Engineer: The target is a transglycosylase SLT domain-containing protein from Vibrio, possibly just one domain of it: MKYLYFATLLIFISFNSELSAKVTYIREHPNSYEELQENQRLQSIVAPQSKRIHEIRASQTEPPVLLSHKITDSVSNKYTIYQTHIERSATKWKIPASLIVAMIHAESFFDPNAVSHASAIGLMQILVNGGAAEVSRELYDNRPIRAQDLFIPEFNIDVGTAYLHLLETKYLNNIRSTSARRLLAIASYNCGLSNLMKYSFGDNNLSAFSTNINKLSDDELYTMLTTQLRIAETRTYVAKVYKLNKQYRALLN

The starting design is an 88-residue minibinder: MTPEDRARERERSELQELLTFTLQVYLRRRRELAARNARSGGRGAEERRARFAERNRPLLRAIDDTAEQIAELDRQAERAARRQRRRQ

Backbone model:
């Protein structure tokens, strides 16, 4: 553990030093006060990170024994590894690539070997007897999906994205707002659709649930899902994925 | 270290990696704009800067929002550290 933290700190210091050098390199004679102000603002964002990293390094008394050539990747490298798979599944299932990336980030932080205590597997944290079974039945002609298959990145991404598609197009089909269907699919992915219905309005069927949802504005729905839903984990999950999706949309634009 | 503290540090680390990536993308785009303006001898530079600003406004807001999320986690960590010192 100590060696992992030290290696992570060295990589992070290297990235922050490179960012500072890149800001200096890009700095030229500013043609406007706007450019000068922007450079100063970016330095205010970078500088606290550099100070924080030095503080962490100063608290460690032993350097790592290993100078690993296998560097812990940034999100840039992690995304690049899976980019083609994400884009392919986004096109296939009509789910925005930014949302797929946001969910991979939230579920596993790009770890294809992640396994939860509940046995959720891989990049999109898929349950064999949950979302995978539903995708198998509804979209894969009952072709069985095995746990070992879910460690394969391309397949995991395609199954998880297919499950989002299934939630939006089959189960949440009677919800009029496209944004609402998206938010509810995100919530359902985390807690299960039955639990979402039960712990929001106390509903036990989709017709009643959809009627109740269709009375809400998109803002009221977001507030309900993130502050009122009686599943604490799902409230946090929806808020996290929503924010990450906005950031990845800006990044991938 | 409590489970809460570990989860907070993990989230903070993840957000720092994301902020670094977002900054790298923005700074690369600024570098490309500067090179284009230099090649044109400044002709059309004002218009290109205006379009760049409009296109990248969401990315800059994302940088600010992520930096604020990290700052909030740091405030939470300080509050937790103060509670532990009072118990000792």

How does it sit?

Analyst: Every structure here and every effect on binding is a computational prediction, not an experimental measurement. The binder lays two helices against a mostly helical site. On the first, L18, L19 and F21 meet target residues including I45, V75, Y248 and L251. The second rests on the target's Q247, A250 and L251 and forms salt bridges with R41 and R52. Each step modifies the parent, the best design so far.

Engineer: What happens with E to D at position 14, F to L at 21 and Y to S at 26?

Analyst: The variant ranks far lower, with no reliable pose. In the parent, E14 touches the target's F109, F21 lies against V75, S76 and L251, and Y26 hydrogen-bonds to E38. All three side chains shrink, but their effects can't be separated.

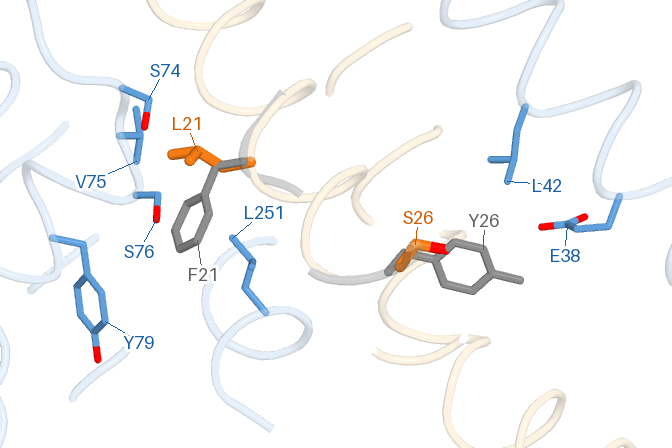
F21L and Y26S, overlaid on the parent's pose near target E38, L42, V75 and L251, with old side chains gray, new ones orange and target residues blue. Throughout, dashed lines are the polar contacts of just the one model drawn; only those that persist from model to model count as bonds in the text.

Engineer: And L to M at position 19?

Analyst: It ranks about level, so the parent stays. Leucine touches the target's I45 and Q49, whereas methionine reaches V46 in a shifted pose. One hydrophobic contact seems to replace another.

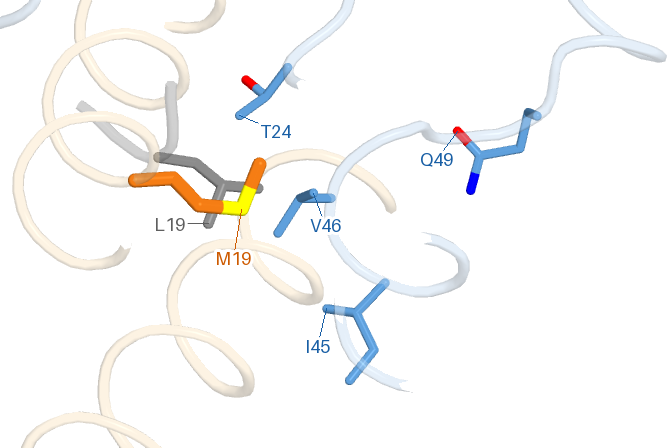
L19M beside target I45, V46 and Q49.

Engineer: What about L to A at position 27?

Analyst: That ranks far worse, and the binder can't be placed with confidence. L27 has no consistent target contact in the parent, so the contacts don't explain the drop.

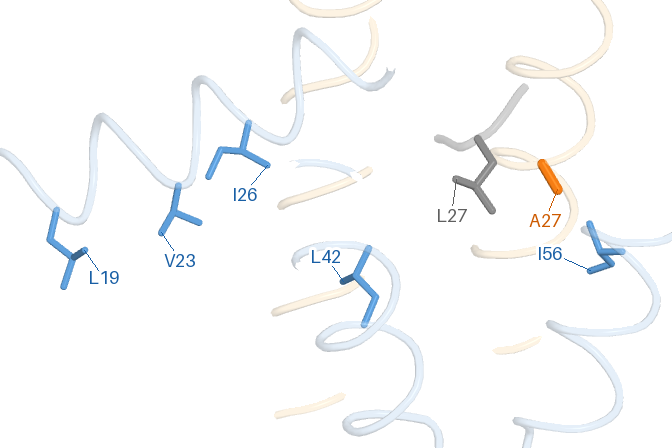
L27A with target V23, I26 and L42.

Engineer: Take R to Y at position 30, R to G at 55 and L to W at 60.

Analyst: The ranking is essentially unchanged, and none is kept. Y30 swaps a hydrogen bond to the target's N39 for packing against E34, E35 and E38. W60 covers R41, L42 and I45, where leucine only grazes the surface. Position 55 has no stable contact either way. The pose moves and binder D64 loses its salt bridge to R41, so gains and losses may cancel.

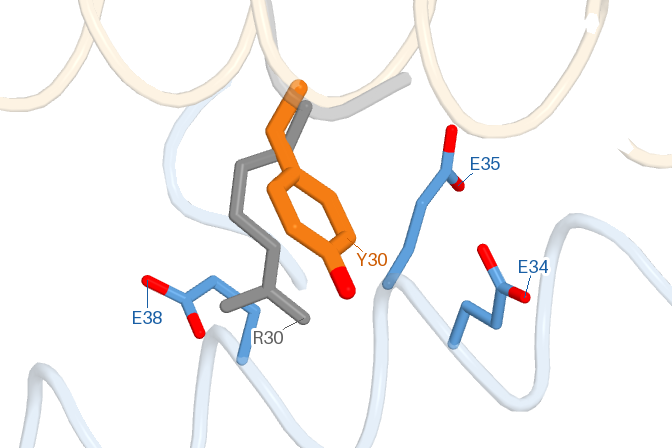
R30Y near target E34, E35 and E38, with the old binder overlaid on the new pose.

Engineer: How about E to M at position 14, L to Q at 18 and A to R at 62?

Analyst: This set badly underperforms in silico, leaving no trustworthy pose. The parent's L18 sits among target V75, H105, Q247 and Y248, where a polar amide may be unwelcome. But the residues against F109 and Q247 change too, so the cause is uncertain.

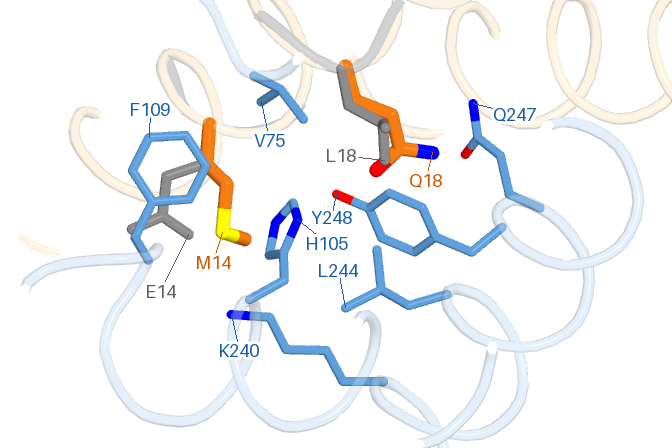
L18Q and E14M on the parent's pose, near target H105, F109, Q247 and Y248.

Engineer: And L to I at position 18, alone?

Analyst: It ranks far lower, again without a dependable pose. Isoleucine is just as hydrophobic but branches closer to the backbone, which suggests that the pocket by the target's H105 and Y248 needs leucine's shape.

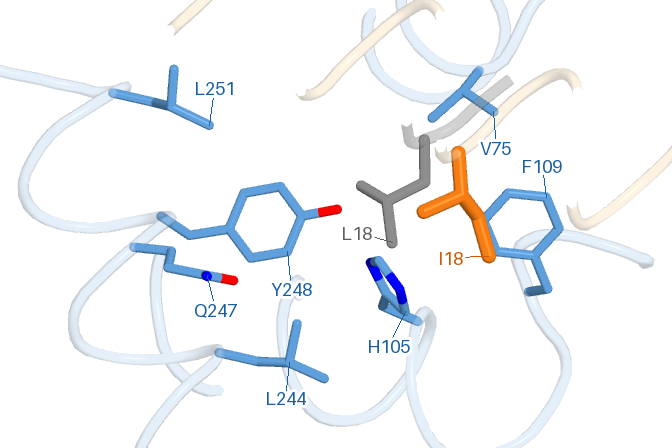
L18I among target V75, H105, Q247 and Y248.

Engineer: What of Q to E at position 16, F to I at 21 and D to E at 64?

Analyst: It roughly ties with the parent, which stays. Q16 only brushes the target's Q49, while E16 hydrogen-bonds to S50 and the backbone of K51 and R52. I21 keeps V75 and S76 but loses L251, and E64 preserves the R41 salt bridge. The pose shifts, breaking binder E17's bridge to K78. Isoleucine appears tolerable at 21, at least in this company.

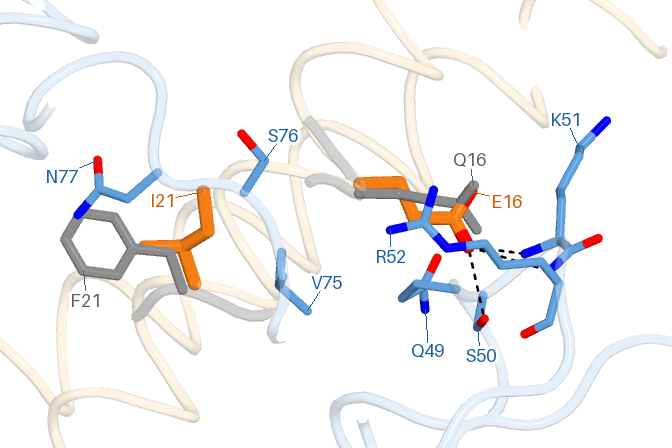
Q16E and F21I near target S50, K51, R52, V75 and S76.

Engineer: Suppose we change F to E at position 21.

Analyst: The design ranks far worse, and its placement becomes uncertain. A carboxylate replaces the ring lying against the target's V75, S76 and L251, and burying a charge on that largely nonpolar patch is probably costly.

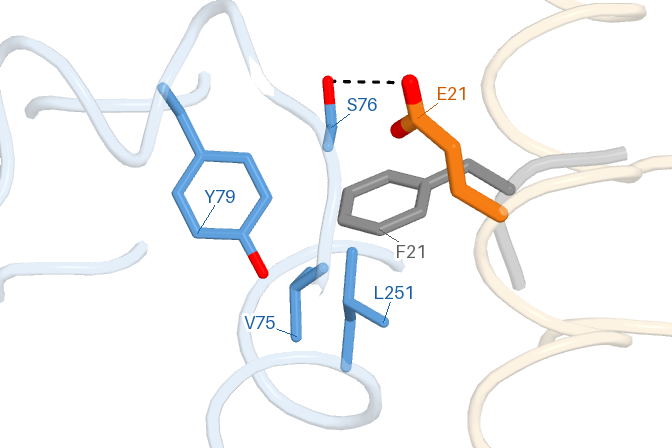
F21E by target V75, S76, Y79 and L251.

Engineer: And A to V at position 62?

Analyst: A far lower ranking follows, with no convincing pose. Alanine sits against the target's Q247, possibly too closely to admit a branched side chain. Valine also suits helices less well.

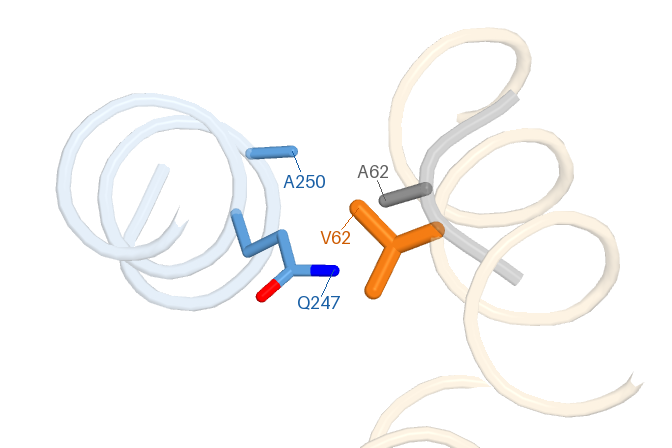
A62V next to target Q247 and A250.

Engineer: What does T to E at position 22 do?

Analyst: It ranks far higher and becomes the parent. Threonine's hydrogen bond to the target's Q247 goes, while the L251 contact remains. Nearby, binder E17 gains a backbone-to-backbone hydrogen bond with V75, despite approaching the like-charged D73, and binder T20 meets S74. E22 gains no partner itself, so the benefit may come from a better seated helix.

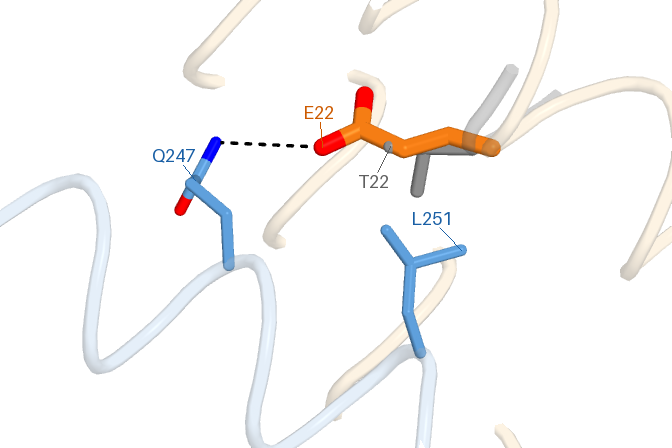
T22E beside target Q247 and L251.

Engineer: With E22 in place, what about L to F at position 59?

Analyst: It falls far below the parent. The ring touches the target's A250 as well as L251, but binder A62 loses a backbone hydrogen bond to Q247. The extra bulk may disturb how the second helix lies.

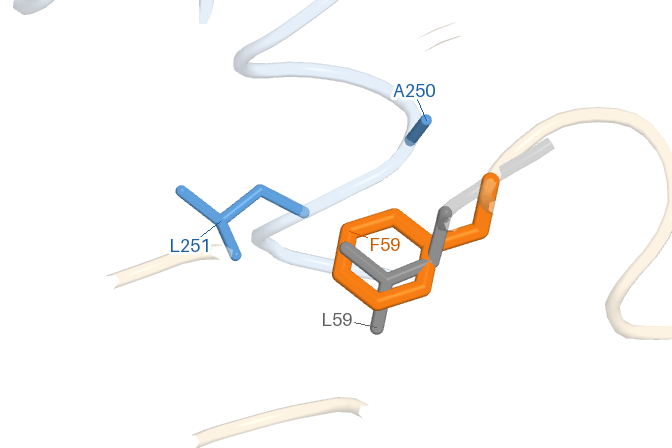
L59F against target A250 and L251.

Engineer: Consider Y to W at position 26, P to W at 58 and D to L at 65.

Analyst: Together they rank far worse. Tyrosine's hydrogen bond to the target's E38 and its packing on L42 give way to glancing contacts. Position 58 still only skims A250, while L65 gains packing against K243 and Q247. The pose moves, and binder E17 loses its backbone bond to V75. No single substitution can be blamed.

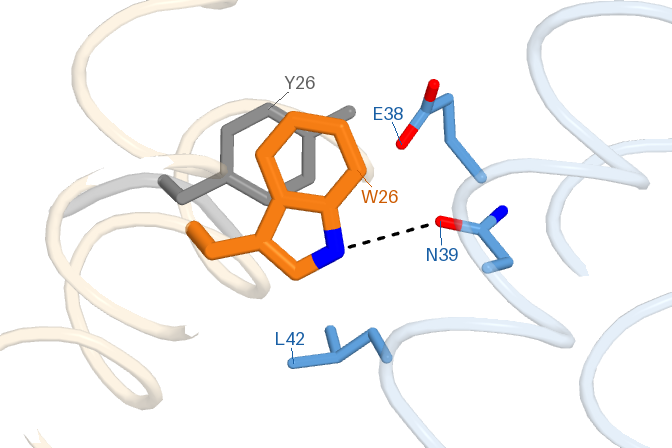
Y26W near target E38, N39 and L42.

Engineer: How about E to F at position 9, S to A at 13 and V to E at 25?

Analyst: This variant outperforms the parent in silico, and all three carry forward. E9 hardly reaches the target's R52 in the parent, whereas F9 rests on L66. A13 meets H69, where serine has no lasting contact, and E25 keeps valine's contact with L251. Binder T20 and R29 gain hydrogen bonds to the backbone of I71 and A250, respectively. Nonpolar contact with L66 and H69 plausibly helps, though the credit can't be divided.

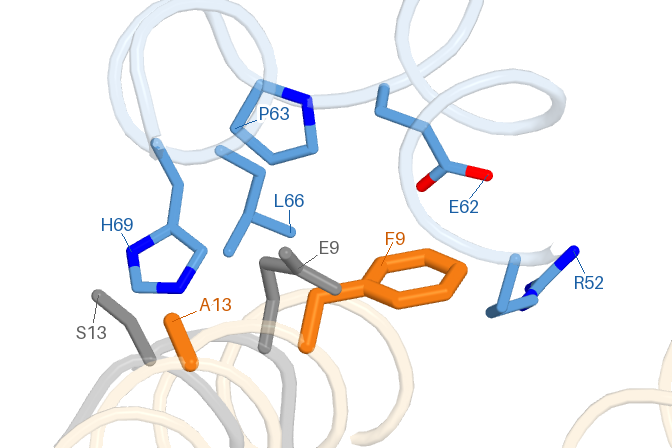
E9F and S13A near target R52, L66 and H69.

Engineer: And E to K at position 14, L to F at 27 and A to G at 67?

Analyst: The ranking drops steeply, and no firm pose emerges. In this parent, E14 forms a salt bridge with the target's K240, which lysine could turn into repulsion. L27 now touches I26, and A67 grazes I45. Glycine may also loosen the helix, so any of the three could contribute.

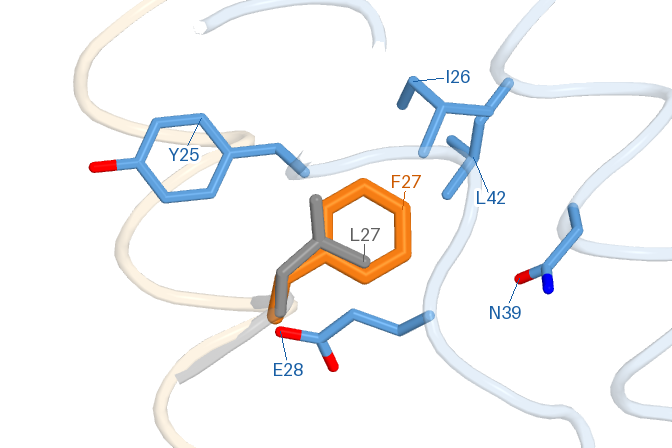
L27F on the parent's pose, near target Y25, I26 and L42.

Engineer: What about T to Y at position 20, R to Y at 55 and A to L at 62?

Analyst: It ranks far lower, with no credible pose. T20 fits against the target's S74 and bonds to the I71 backbone, where tyrosine may be too large. Leucine could crowd Q247, as valine seems to, while R55 has no regular target contact. The individual effects remain unresolved.

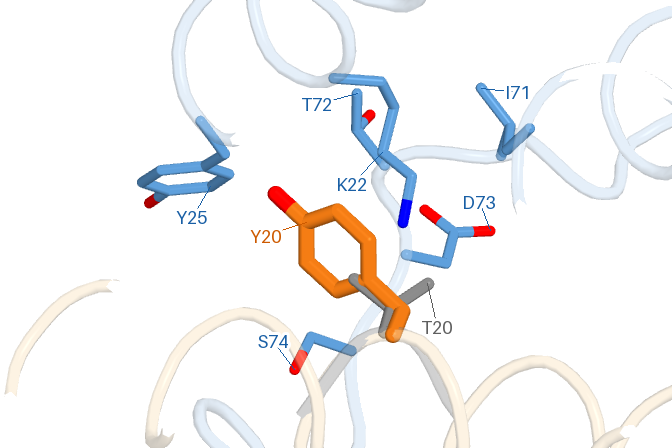
T20Y on the parent's pose, by target I71, T72, D73 and S74.

Engineer: Which design comes out on top?

Analyst: The one with F9, A13, E22 and E25. It ranks far above the start, and its interface is predicted with confidence: MTPEDRARFRERAELQELLTFELQEYLRRRRELAARNARSGGRGAEERRARFAERNRPLLRAIDDTAEQIAELDRQAERAARRQRRRQ

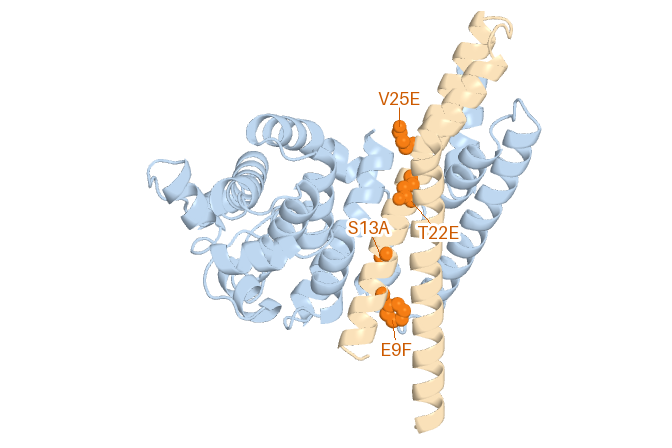
The final complex, with the target pale blue, the binder pale orange and side chains that differ from the start as orange spheres.

Engineer: So what does this target want from a binder?

Analyst: The predictions favor a hydrophobic core: leucine at 18 against the target's H105 and Y248, a nonpolar residue at 21 over V75, and leucine or methionine at 19. They favor leucine at 27 and 59, and alanine at 62 beside Q247. Glutamate at 22 is the clearest single gain, while F9, A13 and E25 help as a set. Around the core, the model pairs binder E14, E17, D64 and D74 with target K240, K78, R41 and R52, though their separate worth is untested. The predictions argue against isoleucine at 18, a negative charge at 21, alanine at 27 and extra bulk at 59 or 62.